The DUF7832 domain-containing protein presents a helical site in which methionine, leucine and phenylalanine side chains lie among aspartates and glutamates. The chemical problem is that burying nonpolar groups is generally favorable, whereas stripping water from their charged neighbors is costly. The binder considered here is a nanobody of 113 residues. All structures and binding outcomes described below come from computation, not measurement.

Target sequence: MSDVQVYDKAKWHFEGRFPKGLPKSCAFTHGGFLVAWLLRRQFISERCIRDHSDAFDAFNDGKKSAGELYQSLDGVLESEMLTDHARRFASDYIEESYLEDYEMLFEDMFPKVYDVPDNAEHLEMACEMLDTIYSEWLEEDGG

Starting nanobody: DVQLVESGGGLVQPGGSLRLSCAASESLSSLSLMAWYRQGPGEQRELVAVISSSGVALYADSVKGRFTISRDNAKNMVYLLMSNLRPEDTAVYYCNRLLYDPWGQGTQVTVSS

The two are predicted to dock like this:
């Protein structure tokens, strides 16, 4: 039995303590930004790209937002979706720290972290944060 | 290592303005997100504004519409233009790379009638 490490599920958020009145789609933004960043870095496995090519193509063409991409992936980010290299980064950082850093970046900007708009400007902020963190991870651990 | 030095703080009346400056010891062109934080008396440090390398800015709700963050990569400067200042803006203001430890000395802003 193989061990699949799950790093995020949107279900954990919208079935948890989720603000009343917000659409469930708001629970997909944080994971969507992370998946979009992983795609940009070529950290998404070839199999995952092939199995979900319509969704990734729609995102790359601007037809889906990052949150909508994550919805198309059933709101699950897990280890078989990543390259071997990216799994090391995911274990060292994503599993324990990404959500905290995402919240630190946005928590004072919006009433709730789930209110972060699922758009290109906020995606760019998250991606620049992740680029900085990844760069420092490479220098400290070497990957 | 990049050193960041904050300046421009001072005492100002409510409704007044100040411009904070953050001088970097090296080129900002290689730095990613730059931010201003503040820490009021007995409070936790909070993010006030952040600016991307391309100039996209986000602001805390408490300062939105009153504060403007900007960067000049050629001069290695990050700025925070603060207007319509309120007593609750009283704090030590820090400039830093997003999520970077350690912190500089900061610059004190005091808004008092």
């Amino acid at each position: 039995m193989s061990d699949v490490q799950v790093y995020d599920k949107a279900k954990w958020h919208f079935e948890g303590r989720f603000p009343k009145g917000l659409p469930k789609s708001c629970a997909f933004t944080h994971g969507g930004f992370l998946v979009a960043w992983l795609l940009r870095r070529q950290f998404i496995s070839e199999r995952c790209i092939r199995d979900h090519s319509d969704a990734f193509d729609a995102f790359n063409d601007g037809k889906k937002s990052a949150g909508e991409l994550y919805q198309s992936l059933d709101g699950v980010l897990e280890s078989e979706m990543l390259t071997d290299h990216a799994r090391r980064f995911a274990s060292d950082y994503i599993e324990e720290s990404y959500l905290e850093d995402y919240e630190m970046l946005f928590e004072d900007m919006f009433p709730k972290v789930y209110d972060v708009p699922d758009n290109a400007e906020h995606l760019e902020m998250a991606c620049e944060m992740l680029d900085t963190i990844y760069s420092e991870w490479l220098e400290e651990d070497g990957g | 290592d990049v050193q960041l030095v904050e300046s421009g703080g001072g005492l100002v009346q409510p409704g007044g303005s100040l411009r904070l400056s953050c001088a970097a010891s090296e080129s900002l062109s290689s730095l990613s997100l730059m931010a201003w934080y503040r820490q009021g008396p007995g409070e936790q440090r909070e993010l006030v504004a952040v600016i991307s390398s391309s100039g996209v800015a986000l602001y805390a709700d408490s300062v939105k519409g009153r504060f403007t963050i900007s960067r000049d990569n050629a001069k290695n400067m990050v700025y925070l233009l603060m207007s319509n200042l309120r007593p609750e803006d009283t704090a030590v203001y820090y400039c830093n790379r997003l999520l970077y430890d350690p912190w500089g000395q900061g610059t004190q802003v005091t808004v008092s009638s």

Residues are numbered sequentially along each chain, not by an antibody scheme. Each trial is compared with the parent sequence, meaning the best design up to that point.

## Trial 1: Positions 32, 33, 53 and 54

All told, mutating the binder's serine 32 to asparagine, leucine 33 to lysine, serine 53 to phenylalanine and serine 54 to histidine gives much weaker predicted binding. In the parent sequence, Ser32 of CDR1 and Ser53 of CDR2 hydrogen-bond to target Glu128, which Ser54 only grazes, while Leu33 rests on target Met125, Glu128 and Met129. The variant cannot be placed reliably, and no single mutation can be blamed.

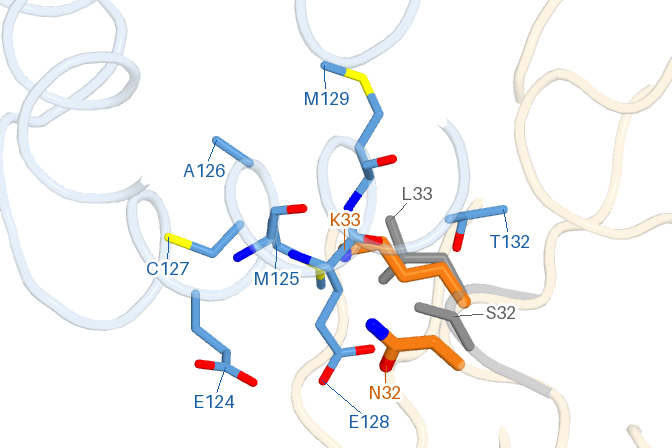
Leucine 33 to lysine and serine 32 to asparagine are overlaid on the parent pose, with old side chains gray, new ones orange and target residues, including Met125, Glu128 and Met129, blue. The close-ups each come from a single predicted structure, whose polar contacts are dashed; the text counts only contacts that most of the models share.

## Trial 2: Positions 32 and 58

Should the binder's serine 32 be changed to arginine and leucine 58 to phenylalanine, the target is expected to be held far more weakly. Arg32 trades hydrogen bonds with target Glu128 and Thr132 for a salt bridge to Asp131, but approaches the target's Arg41. In CDR2, Leu58 lies against target Phe106, Met109, His122 and Met125; phenylalanine exchanges Phe106 for Glu121. Binder Leu47 and Val56 also lose their methionine contacts, so repulsion and disturbed packing may both contribute.

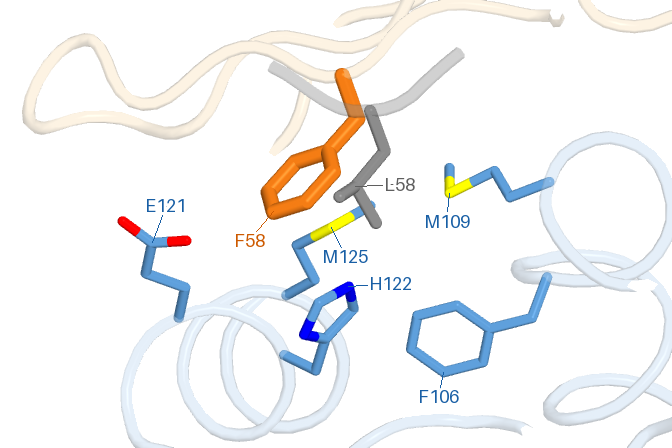
Leucine 58 to phenylalanine is shown with target Phe106, Met109, His122 and Met125.

## Trial 3: Positions 33, 56, 58 and 100

Versus the parent sequence, a variant taking leucine 33 to tyrosine, valine 56 to phenylalanine, leucine 58 to arginine and tyrosine 100 to glutamate is predicted to be much the weaker binder. The three aliphatic residues originally meet target Met125, while Tyr100 in CDR3 skims target Glu136. No dependable complex emerges, perhaps because bulk and charge crowd that methionine.

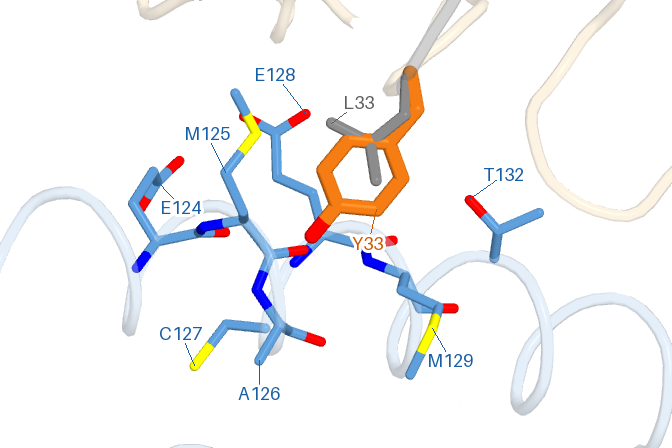
Leucine 33 to tyrosine is overlaid on the parent pose near target Met125, Glu128 and Met129.

## Trial 4: Positions 33, 53, 56 and 58

The predicted effect of changing the binder's leucine 33 to tyrosine, serine 53 to tyrosine, valine 56 to threonine and leucine 58 to glutamine is that binding gets much weaker. Three nonpolar partners of target Met125 acquire polar groups, and a small partner of target Glu128 becomes bulky. Either change could matter, but the modelled arrangement is too uncertain to say.

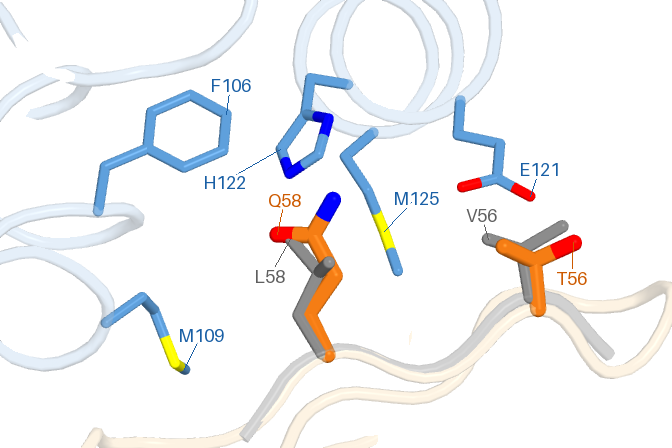
Leucine 58 to glutamine and valine 56 to threonine are overlaid on the parent pose near target Phe106, Glu121 and Met125.

## Trial 5: Position 52

Overall, the serine 52 to leucine variant is computed to bind much more weakly. Binder Ser52 sits against target Met125, and with leucine there the nanobody finds no convincing placement. Leucine ordinarily suits a methionine neighbor, so this position probably lacks room for it.

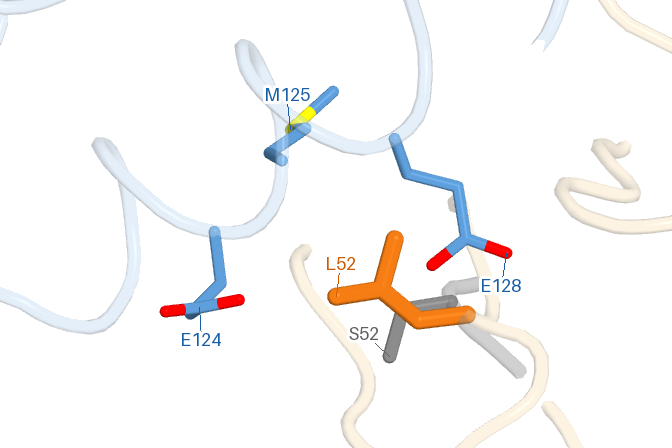
Serine 52 to leucine is shown with target Glu124, Met125 and Glu128.

## Trial 6: Position 33

If the binder adopts leucine 33 to tyrosine alone, its predicted hold on the target becomes far weaker. Leucine fits against target Met125, Glu128 and Met129, whereas tyrosine yields no trustworthy complex, plausibly because its rigid ring is too large. This mutation could suffice to explain trials 3 and 4, although its companions there are not thereby cleared.

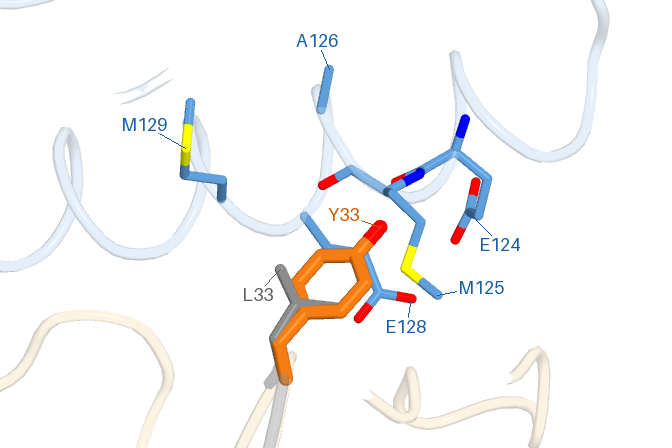
Leucine 33 to tyrosine is overlaid on the parent pose beside target Met125, Ala126 and Met129.

## Trial 7: Position 98

Against the parent sequence, the leucine 98 to phenylalanine variant is predicted to be the stronger binder. This CDR3 residue keeps its contacts with target Leu105 and Met129 and now reaches Met104, while binder Leu33 also gains target Leu105. Binder Ser32 loses its hydrogen bonds to target Glu128 and Thr132, suggesting that fuller nonpolar coverage outweighs them. Phe98 is carried forward.

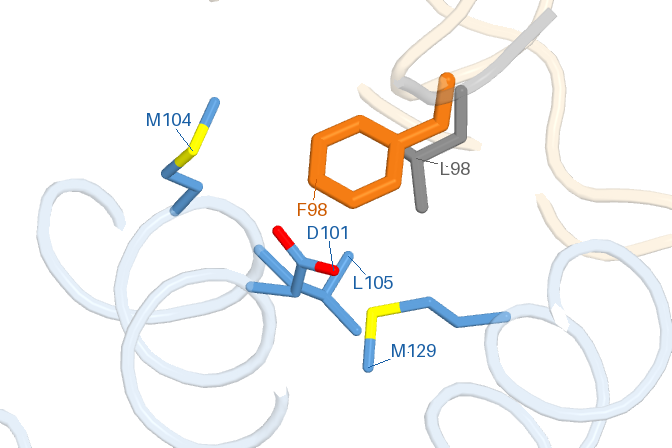
Leucine 98 to phenylalanine is shown with target Met104, Leu105 and Met129.

## Trial 8: Positions 33, 52, 53 and 59

The expected effect of mutating the binder's leucine 33 to isoleucine, serine 52 to leucine, serine 53 to alanine and tyrosine 59 to lysine is much weaker binding. The variant has no well-defined position on the target. Leu52 is already unfavorable alone, and Ala53 lacks the hydroxyl that bonds to target Glu128. Ile33 reshapes a central contact, whereas Tyr59 only brushes target Met109.

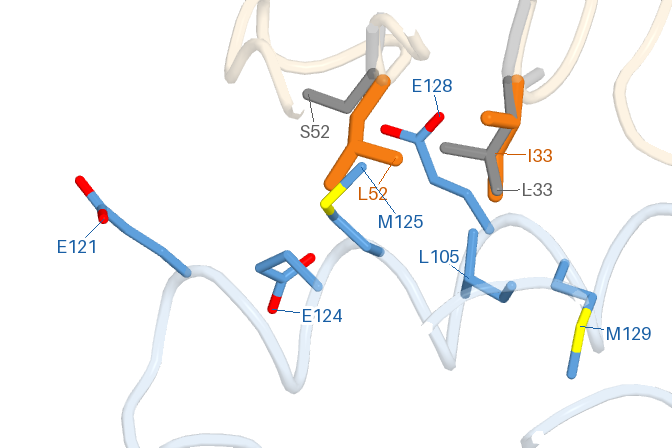
Leucine 33 to isoleucine and serine 52 to leucine are overlaid on the parent pose near target Met125, Glu128 and Met129.

## Trial 9: Position 54

All told, the serine 54 to threonine variant is predicted to bind about as well as the parent sequence. Either side chain makes only glancing contact with target Glu128, so the added methyl group apparently has little to engage. Serine is retained.

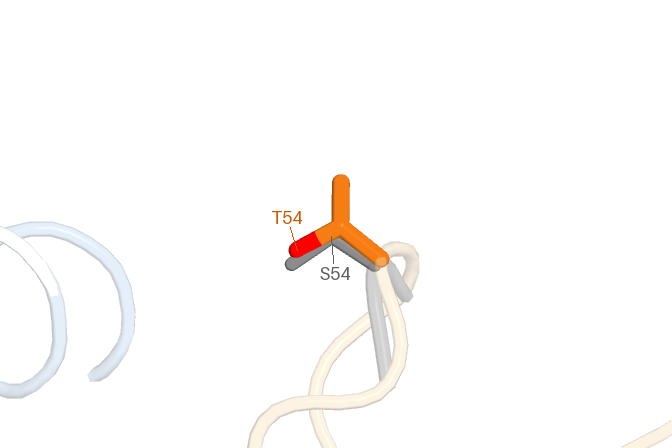
Serine 54 to threonine is shown, with no target residue near enough to draw.

## Trial 10: Positions 50, 53, 54 and 58

Should the binder take valine 50 to leucine, serine 53 to proline, serine 54 to glycine and leucine 58 to tyrosine, the target is expected to be held much more weakly. In the parent sequence, Val50 contacts target Leu105 and Met125, and Ser53 bonds to target Glu128 through both backbone and side chain. Proline can donate neither bond, and the larger residues at 50 and 58 may crowd the surface, though no reliable structure supports either inference.

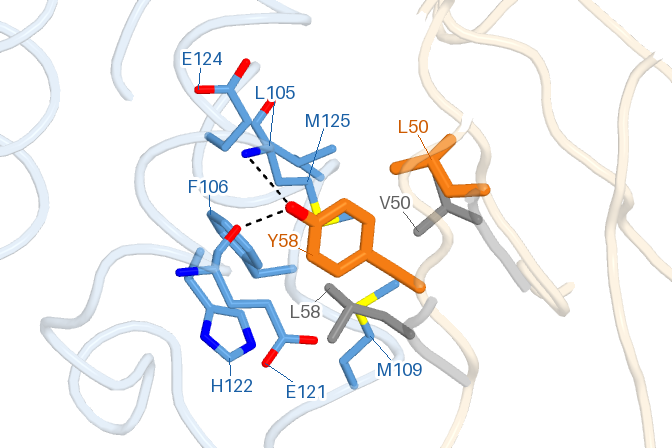
Leucine 58 to tyrosine and valine 50 to leucine are shown with target Leu105, Phe106 and Met125.

## Trial 11: Positions 33 and 50

Relative to the parent sequence, leucine 33 to tyrosine with valine 50 to asparagine gives a far weaker predicted binder. Both original residues cover target Leu105 and Met125, and the variant's placement is unresolved. The polar asparagine evidently does not rescue Tyr33, but its own cost is unknown.

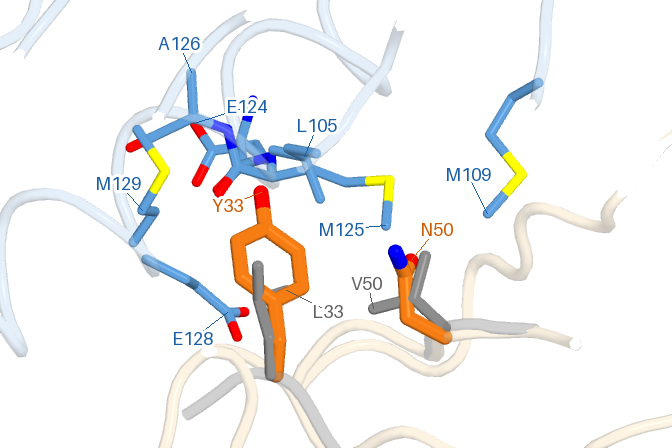
Leucine 33 to tyrosine and valine 50 to asparagine are overlaid on the parent pose near target Leu105, Met125 and Met129.

## Trial 12: Position 33

The computed effect of the binder mutation leucine 33 to glutamine is that binding gets much weaker. Glutamine still touches target Met125 and Glu128 and adds a hydrogen bond to the Met125 backbone, but it gives up Leu105 and Met129. Binder Val50 also loses target Leu105. A new hydrogen bond seems poor compensation for this nonpolar packing.

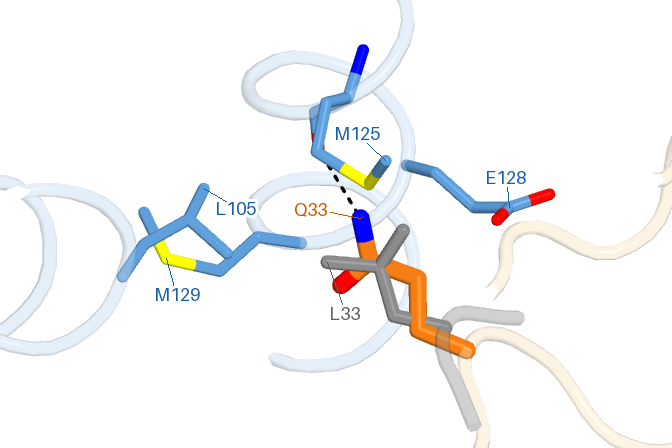
Leucine 33 to glutamine is shown with target Leu105, Met125, Glu128 and Met129.

## Trial 13: Positions 31, 56, 58 and 98

Taken together, the binder mutations leucine 31 to phenylalanine, valine 56 to isoleucine, leucine 58 to methionine and phenylalanine 98 to tryptophan greatly weaken predicted binding. Position 31 loses a marginal contact with target Glu128, and Ile56 keeps valine's partners. Met58 exchanges target His122 for Leu105, while Trp98 adds target Asp101. Elsewhere, binder Val50 and Leu99 lose target Leu105 and Met129, respectively. The new side chains may displace their neighbors, but the contacts do not fully explain so large a decline.

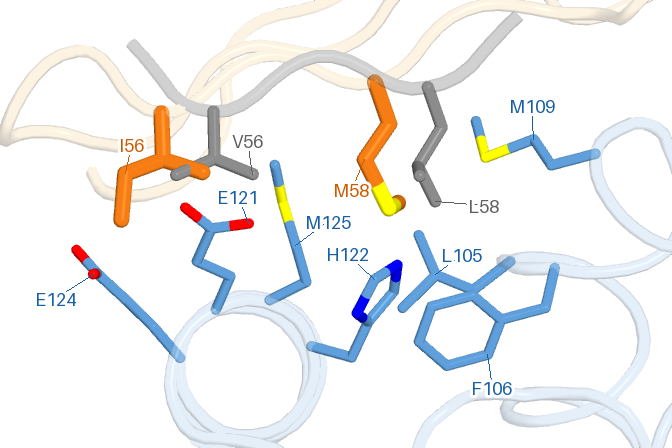
Leucine 58 to methionine and valine 56 to isoleucine are shown with target Leu105, Glu121, His122 and Met125.

## Trial 14: Positions 32, 33, 50 and 53

If the binder adopts serine 32 to aspartate, leucine 33 to phenylalanine, valine 50 to isoleucine and serine 53 to threonine, its modelled grip becomes far weaker. No credible complex results. Asp32 would bring negative charge near target Glu128, while Phe33 and Ile50 enlarge two residues already against target Leu105 and Met125. Repulsion and crowding are therefore both possible.

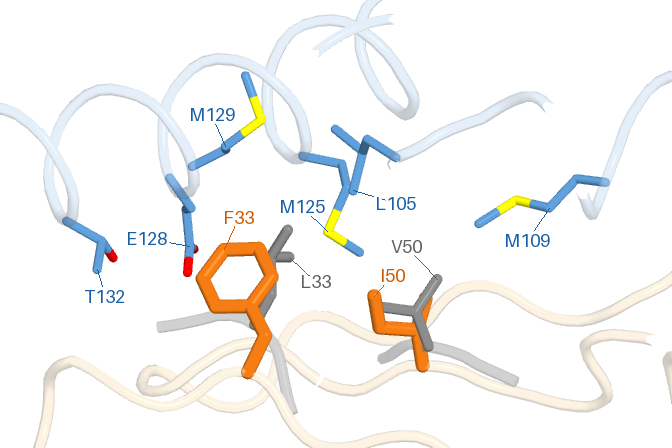
Leucine 33 to phenylalanine and valine 50 to isoleucine are shown with target Leu105, Met125 and Met129.

## Trial 15: Positions 32 and 56

Versus the parent sequence, the variant combining serine 32 to glycine and valine 56 to isoleucine is predicted to bind more strongly. Position 32 still only skirts target Glu128 and Thr132, and position 56 still lies on target Glu121 and Met125. These unchanged contacts do not explain the gain, which cannot be assigned to either mutation. Both join Phe98 in the parent sequence.

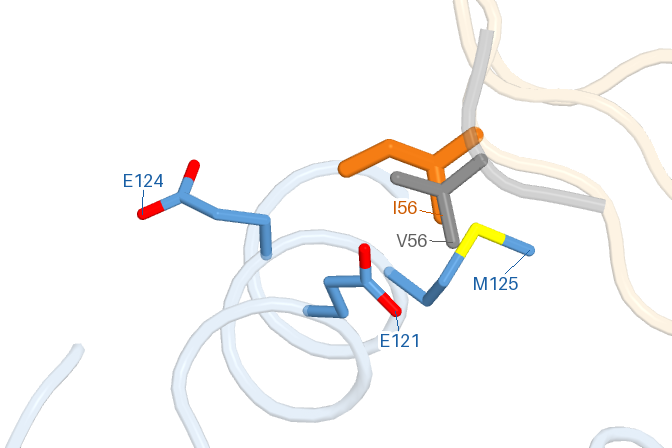
Valine 56 to isoleucine is shown with target Glu121, Glu124 and Met125.

## Trial 16: Positions 52, 53, 100 and 101

The predicted effect of changing the binder's serine 52 to threonine, serine 53 to threonine, tyrosine 100 to histidine and aspartate 101 to threonine is that binding gets stronger. Thr52 settles against target Met125 and Glu128, which serine by now scarcely reaches. Thr53 preserves both hydrogen bonds to that glutamate and adds packing. His100 meets and hydrogen-bonds to target Glu136, where tyrosine has no lasting contact, while binder position 101 remains unengaged. Binder Leu33 loses target Leu105, and Ile56 loses target Met125. The gains appear to prevail, though no mutation is isolated, and all four are kept.

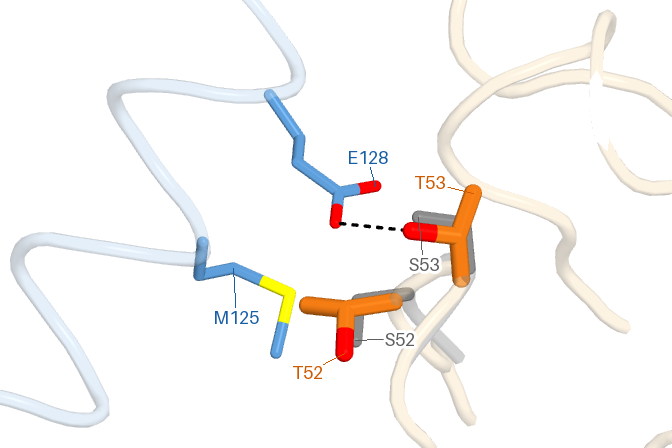
Serine 52 to threonine and serine 53 to threonine are shown with target Met125 and Glu128.

## What the target asks of a binder

The best design overall comes from trial 16 and is predicted to bind far more strongly than the starting nanobody, with a confidently modelled interface. It carries Gly32, Thr52, Thr53, Ile56, Phe98, His100 and Thr101.

Final sequence: DVQLVESGGGLVQPGGSLRLSCAASESLSSLGLMAWYRQGPGEQRELVAVITTSGIALYADSVKGRFTISRDNAKNMVYLLMSNLRPEDTAVYYCNRFLHTPWGQGTQVTVSS

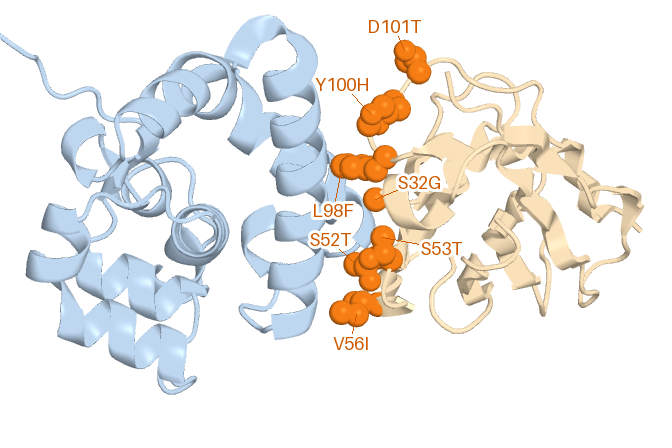
The whole final complex shows the target in pale blue, the binder in pale orange and side chains that differ from the start as orange spheres.

The predictions favor closely fitted nonpolar side chains over the target's Met104, Leu105, Phe106, Met109, Met125 and Met129. The binder supplies Leu33, Val50, Leu58, Phe98, Leu99 and framework Leu47, with Ile56 alongside on target Glu121 and Glu124. Phenylalanine at 98 is the only gain traced to a single mutation.

Around this patch, the favored design meets carboxylates with polar partners. Binder Thr52 and Thr53 engage target Glu128, and binder Arg97 and His100 offer target Glu136 a salt bridge and a hydrogen bond. Binder Asp61 adds a backbone hydrogen bond with target Asp108.

The predictions argue most directly against tyrosine or glutamine at binder position 33 and leucine at 52. Charge at 32 and replacements of Val50 or Leu58 also accompany large predicted losses, although only in combination with other mutations. On balance, they favor keeping the aliphatic core, placing phenylalanine at 98 and using small, hydroxyl-bearing side chains at 52 and 53.